# Fitting a nanobody to a UPF0033 domain, one side chain at a time

A protein surface that mixes greasy side chains with charged ones poses a chemical problem. Covering the greasy parts releases water, which is favourable, but covering a charge is costly unless something replaces the water it loses. Our target, a UPF0033 domain-containing protein from Methanoculleus, offers such a surface, and our binder is a nanobody.

Target: MYADLTADCIGACEAPMLIVKEMFGRLKKGQVLQVETDKPGVVQDVTSWAESQGFSIEEQLKNAGVTTLYIRKTAEWSEEQEKTVQTAEQRR

Starting nanobody: QVQLQESGGGLVQAGGSLRLSCVASGRTDDIFIMVWFRQAPGKERKFVAAIAELGSGEAESVKGRFTISRDNAKNTVHLQMNSLKPEDTAVYYCHSRGLRTSRHYWGKGTQVTVSS

Predicted complex (target, then binder):
């Protein structure tokens, strides 16, 4: 699947969720972020974050221990929208 | 092309403090994250802290003792290291990534030695 940006989290990957959020925020609506990782925890964290923001994984591939996730920015997403969602969840 | 230069390392007694700096120069318009790693002799390079526009974070092993920050210029980041322990002894590396180029940039490192 085509991707507009790639978050490379194979091997020594620092702060994977910060990288993913920064890159996703820079996408235009309709564009795709590819996330590559050899860490099951990163797969879980990215999937959970995307769902919490109202996005799903459009495609997930696994080859030779590397998982590749594709997330399409189907609606506008920004730091402000993330804060609004997180605040609502915390109040519940 | 980006150059990263660390400074602020040295020898300090346990319980002491140090403040590391990393200055980025060159084509800095593509970089989007600044990271500190450390590597003790014979060990793997390990994550210490990272900062980007949306936020920052420190590794659990240093949380509450180390704080990453960025000055207003955005080309310089700092690592404030408090309550230092002998196990913090390592070479500390500054690291960054290109958003669209997918390039990784590393500094030469600065030695931090914590004596008991």
């Amino acid at each position: 699947m085509y991707a507009d940006l790639t978050a490379d989290c194979i091997g020594a990957c620092e702060a994977p969720m910060l990288i993913v959020k920064e890159m996703f925020g820079r996408l235009k609506k309709g564009q795709v972020l590819q996330v590559e990782t050899d860490k099951p925890g990163v797969v879980q964290d990215v999937t959970s974050w995307a769902e919490s923001q109202g996005f799903s994984i459009e495609e997930q591939l696994k080859n030779a221990g590397v998982t590749t996730l594709y997330i399409r920015k189907t609606a506008e997403w920004s730091e402000e929208q993330e804060k609004t969602v997180q605040t609502a969840e915390q109040r519940r | 092309q980006v150059q990263l230069q660390e400074s602020g390392g040295g020898l300090v007694q346990a319980g002491g403090s140090l403040r590391l700096s990393c200055v980025a120069s060159g084509r800095t318009d593509d970089i989007f994250i600044m990271v500190w790693f450390r590597q003790a002799p014979g060990k793997e390079r390990k994550f210490v802290a990272a900062i980007a526009e949306l936020g920052s974070g420190e590794a659990e092993s240093v949380k509450g003792r180390f704080t990453i920050s960025r000055d207003n210029a955005k080309n310089t980041v700092h690592l404030q290291m408090n309550s230092l322990k002998p196990e913090d002894t390592a070479v500390y590396y500054c690291h960054s990534r290109g958003l669209r180029t997918s390039r990784h940039y590393w500094g030469k490192g600065t030695q931090v030695t914590v004596s008991s």

Residues are numbered sequentially along each chain, without an antibody numbering scheme. All structures and outcomes here are computed, so read every binding effect as a prediction rather than a measurement.

The site centres on a target helix bearing L18, I19, E22, M23 and R26. Nearby are target strand residues L5 and D8, loop residues E14 and A15, and a later stretch containing E79, E80 and K83. Each candidate is made from the running best, which changes only when a candidate beats it.

## 1. L54F

Does L54F favour or disfavour binding?

Result: It is predicted to do neither. In CDR2, leucine packs against target K21, E22 and W77, while phenylalanine touches E22 and E80. The backbone hydrogen bond to E22 survives, and binder G55 adds another. The exchanges apparently balance, and leucine stays.

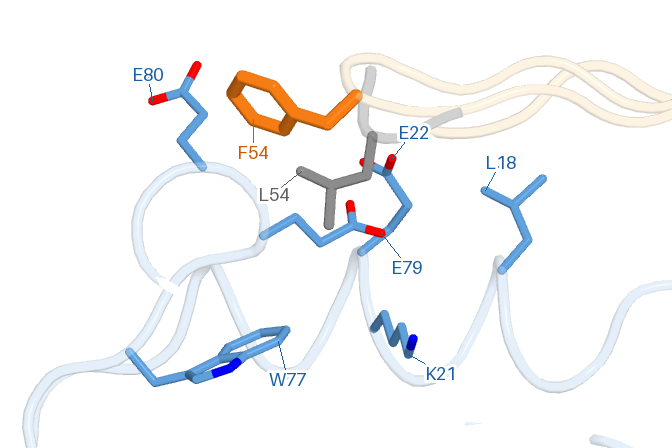
L54F beside target K21, E22, W77 and E80, with the old side chain gray, the new one orange and target residues blue. Only one of the repeated predictions is pictured each time, with dashes for its possible hydrogen bonds; the text follows the consensus of the predictions, so the two can differ.

## 2. F32K

Quick check on F32K: gain, loss or wash?

Result: A large predicted loss. The CDR1 phenylalanine rests on target I19, E22 and M23; with lysine, no reliable complex emerges. A charge probably suits this largely greasy spot poorly, even with E22 nearby.

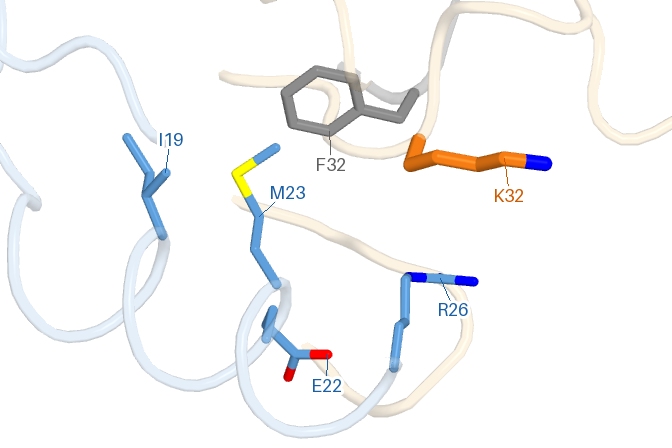
F32K with target I19, E22 and M23.

## 3. A52T+R97N

Relative to the running best, is A52T+R97N tighter or looser?

Result: Much looser, in prediction, with no dependable pose. Binder A52 sits against target L18 and E22, while CDR3's R97 touches target I19 and hydrogen-bonds to the D8 backbone. Threonine may crowd the helix, or asparagine may fall short.

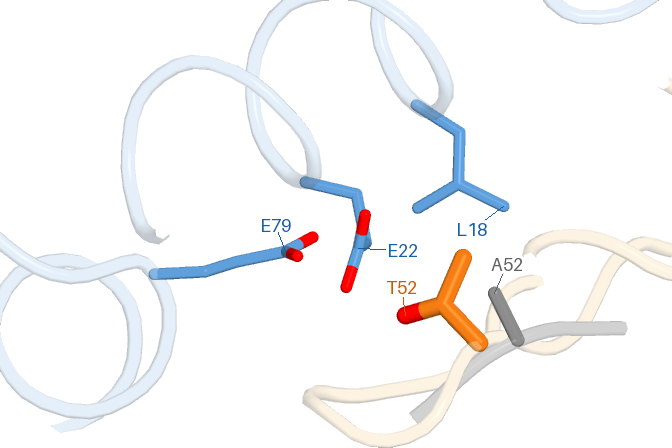
A52T with target L18 and E22.

## 4. F32I+E53Y

Does F32I+E53Y hold the target more tightly?

Result: Seemingly not; its modelled grip loosens. Isoleucine keeps only target M23 of the ring's partners. Tyrosine in CDR2 retains the backbone bond to target E22 and adds packing and a hydrogen bond with E79, yet the pair still loses ground.

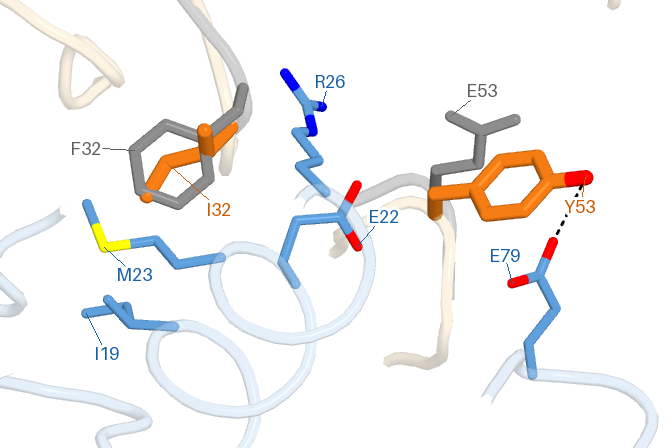
F32I+E53Y with target I19, E22, M23 and E79.

## 5. A50Q

Any binding penalty or bonus from A50Q?

Result: A predicted penalty. This CDR2 alanine only grazes target A15 and L18, whereas glutamine settles against L18. Pressing a polar amide against leucine may cost more than the contact earns.

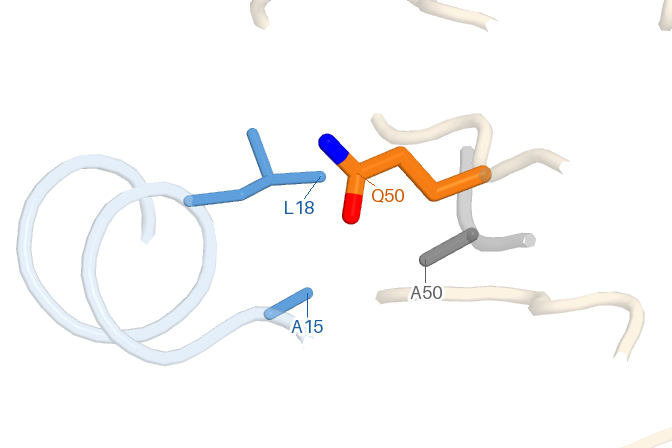
A50Q with target A15 and L18.

## 6. R97Q+G98S

What's the binding outcome of R97Q+G98S?

Result: A predicted reduction, and the pose becomes uncertain. Binder G98 has no lasting contact to lose, so suspicion falls on the shorter, neutral replacement for the arginine that reaches target D8. The pair alone cannot settle that.

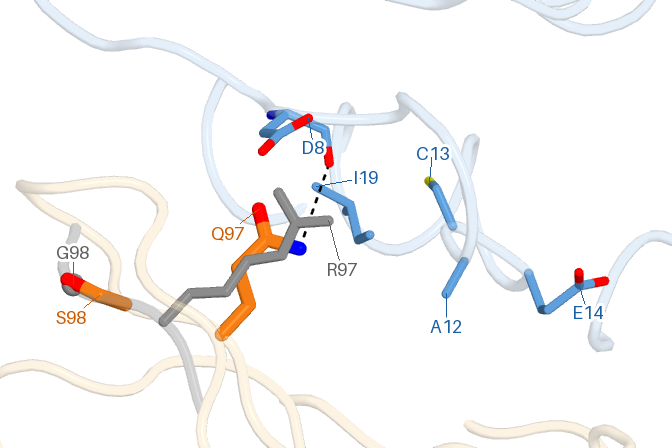
R97Q+G98S with target D8, A12 and I19.

## 7. L54H

Does L54H favour or disfavour binding?

Result: It is predicted to favour binding and becomes the running best. Histidine gives up target K21 and W77 to nestle among E22, E79 and E80. It hydrogen-bonds to E22 and E79, with backbone bonds to E22 and K83. Phenylalanine brought no gain here, so the ring's polar nitrogens probably make the difference.

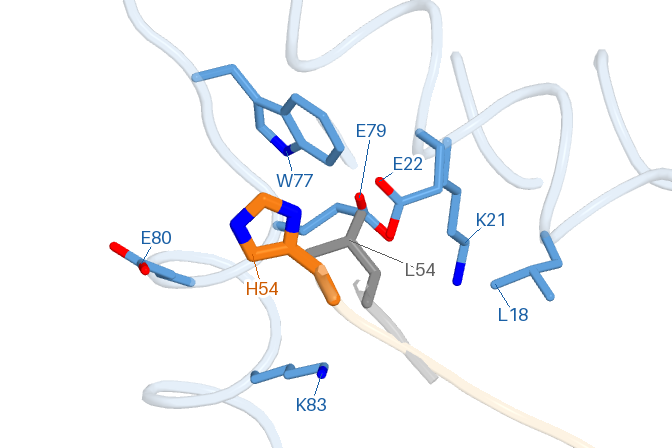
L54H with target E22, E79, E80 and K83.

## 8. E58Y

Quick check on E58Y: gain, loss or wash?

Result: A predicted loss. Neither side chain at this CDR2 position keeps contact with the target, so the contacts offer no explanation.

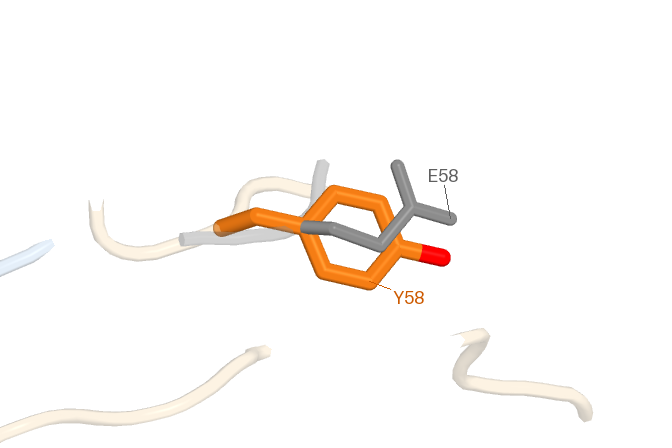
E58Y, with no target residue near enough to draw.

## 9. I33Y

Relative to the running best, is I33Y tighter or looser?

Result: Much looser, by prediction. The CDR1 isoleucine meets target L18 and I19, a natural hydrophobic match. Tyrosine leaves no trustworthy pose, perhaps because its ring is too bulky.

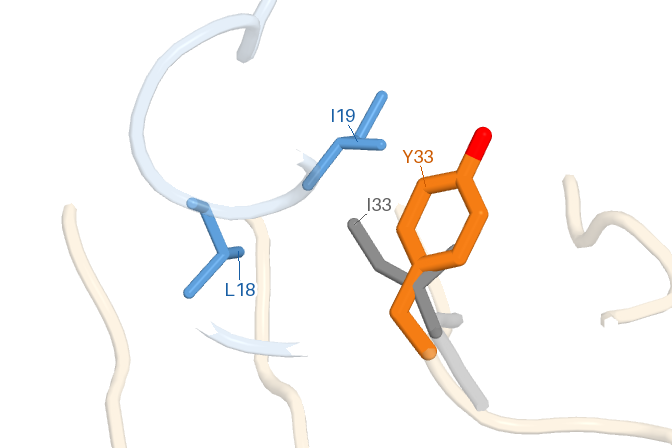
I33Y with target L18 and I19.

## 10. A52H+L99W

Does A52H+L99W hold the target more tightly?

Result: Seemingly not; its predicted grip loosens sharply, and docking is uncertain. Binder A52 lies against target L18 and E22, and CDR3's L99 against target L5, M23 and R26. Both replacements are larger, and either could push the partners apart.

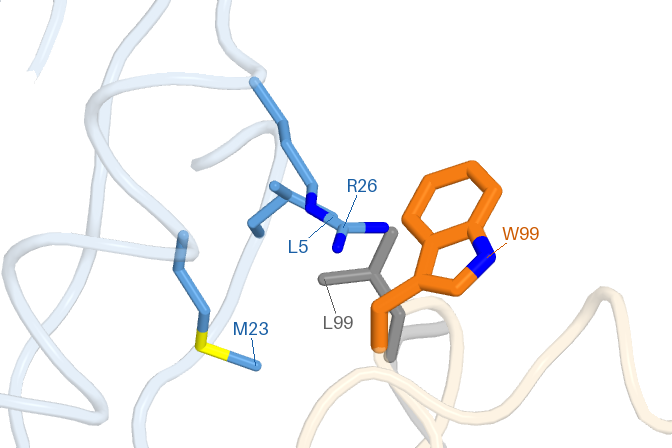
L99W, laid onto the earlier design's pose, with target L5, M23 and R26.

## 11. F32L+E53K

Any binding penalty or bonus from F32L+E53K?

Result: A predicted penalty. Leucine keeps the phenylalanine's partners. In the running best, binder E53 sits near the like-charged target E22 but forms a salt bridge with R26. Lysine loses that bridge and the backbone bond to E22, which it now only brushes, and binder H54 loses its bond to target K83. The charge reversal looks responsible, though it is not tested alone.

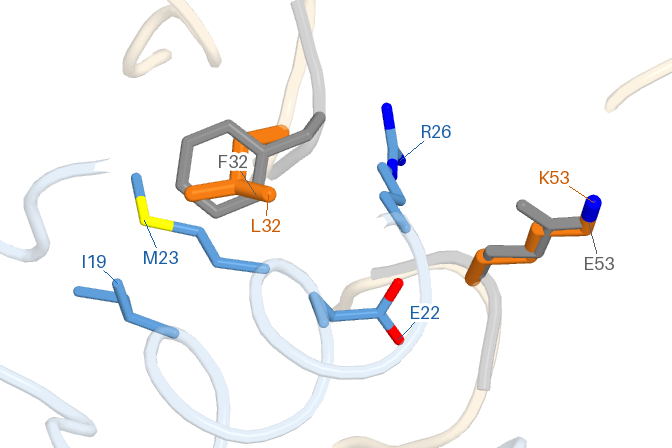
F32L+E53K with target I19, E22, M23 and R26.

## 12. R97Y+R100D

What's the binding outcome of R97Y+R100D?

Result: A large predicted reduction, without a credible pose. The edits remove one CDR3 arginine that contacts target D8 and I19, and another that lies on target L5. They also make the loop more negative near acidic D8, which may contribute.

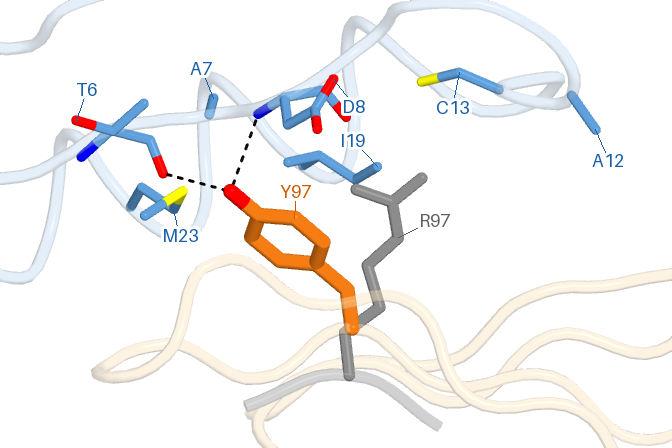
R97Y with target D8, A12 and I19.

## 13. I33F+H54V

Does I33F+H54V favour or disfavour binding?

Result: It is predicted to disfavour binding strongly, and no clear pose forms. Phenylalanine puts another ring where isoleucine meets target L18 and I19, and valine cannot reproduce histidine's side-chain hydrogen bonds. Both may hurt.

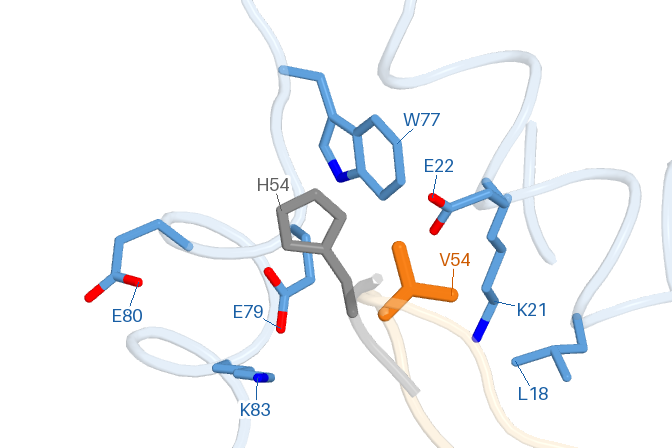
H54V with target E22, E79, E80 and K83.

## 14. G57K

Quick check on G57K: gain, loss or wash?

Result: A predicted gain, and the edit is carried forward. This CDR2 glycine makes no steady contact, but lysine lies along target A15 and hydrogen-bonds to the E14 backbone. Its length appears to bring a donor within reach of that loop.

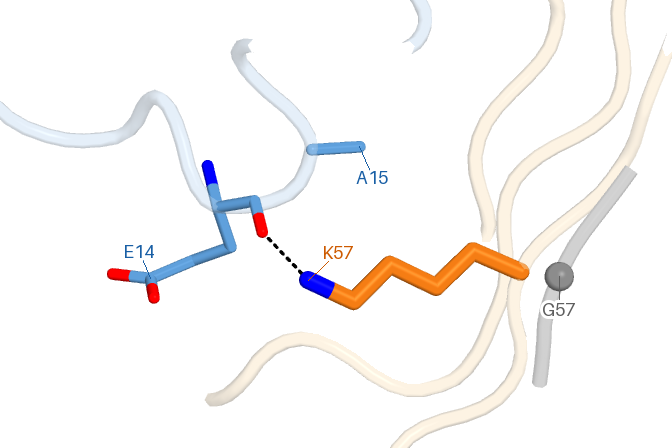
G57K with target E14 and A15.

## 15. S56H+G98S

Relative to the running best, is S56H+G98S tighter or looser?

Result: Tighter, in prediction, so both edits are kept. The contacts don't show why. Position 56 in CDR2 still just skims target L18, position 98 still has no steady partner, and framework F47 loses its contact with target A15. Neither edit can claim the credit alone.

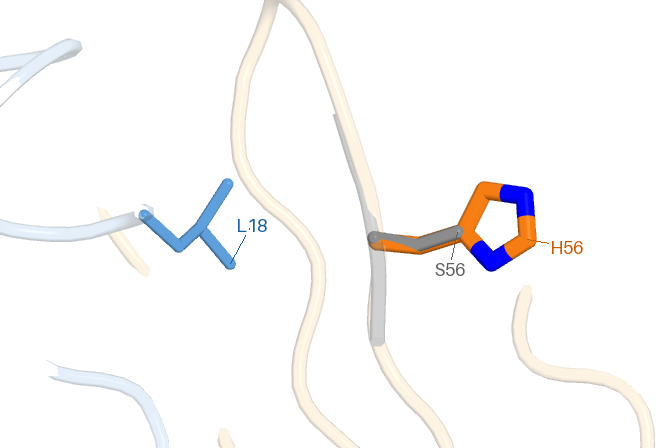
S56H with target L18.

## 16. F32I+L99I

Does F32I+L99I hold the target more tightly?

Result: Seemingly not; its modelled grip loosens greatly. Position 32 keeps target I19 and M23 but loses E22, while position 99 adds target R26 to L5 and M23. Binder K57 also lets go of target E14 and A15, suggesting that the changed shapes shift the wider fit.

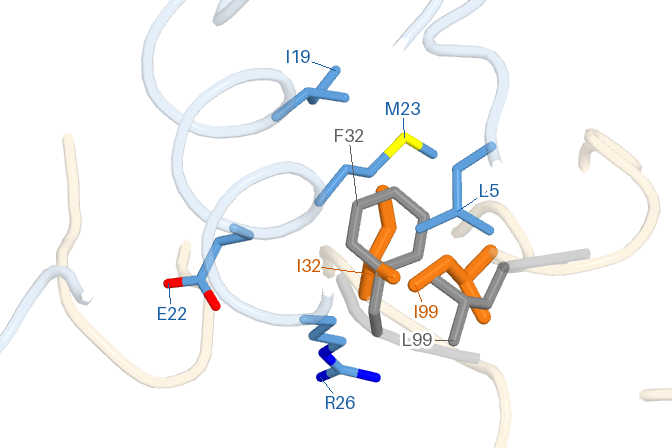
F32I+L99I with target L5, I19, E22, M23 and R26.

## 17. R97K

Any binding penalty or bonus from R97K?

Result: A predicted penalty. Lysine keeps the charge but loses the hydrogen bond to the target D8 backbone, only grazing D8 and I19. Binder E53 regains a backbone bond to target E22, without making up the difference. Arginine's reach and hydrogen-bonding geometry seem to matter beyond its charge.

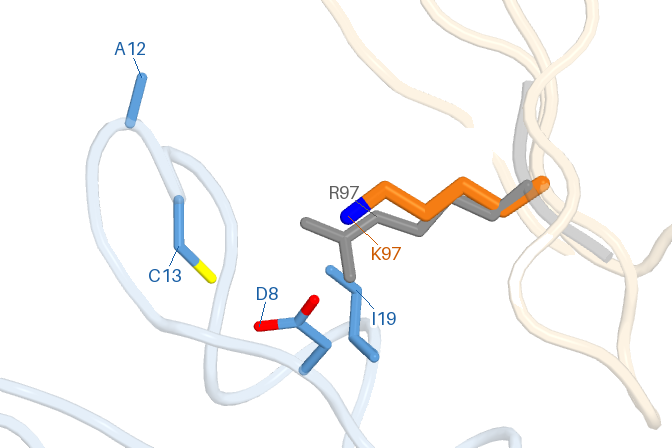
R97K with target D8 and I19.

## What this target wants

The overall best is candidate 15, carrying L54H+S56H+G57K+G98S. It has a confidently modelled interface and is predicted to bind far better than the start.

Final nanobody: QVQLQESGGGLVQAGGSLRLSCVASGRTDDIFIMVWFRQAPGKERKFVAAIAEHGHKEAESVKGRFTISRDNAKNTVHLQMNSLKPEDTAVYYCHSRSLRTSRHYWGKGTQVTVSS

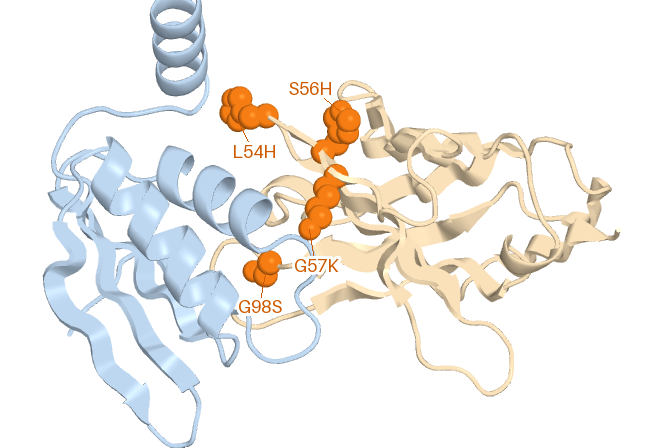
The final complex, with the target pale blue, the binder pale orange and side chains that differ from the start as orange spheres.

The predictions favour a closely fitted hydrophobic centre. Binder F32 covers target I19, E22 and M23, binder I33 meets target L18 and I19, and binder L99 rests on target L5 and M23. A small alanine at 52 sits against the helix, and framework F47 lies on target E14.

Around that centre, they favour well-placed polar groups: histidine at 54 for target E22 and E79, glutamate at 53 for target R26, lysine at 57 for the E14 backbone, and arginine at 97 for the D8 backbone. H56 and S98 are worth keeping together, though their benefit is unexplained.

They argue against lysine at 32, aromatic rings at 33, glutamine at 50, tyrosine at 58 and replacing R97, even with lysine. Extra bulk at 52 or 99, aliphatic swaps at 32 and charge reversal at 53 also look risky, although that evidence comes only from paired edits.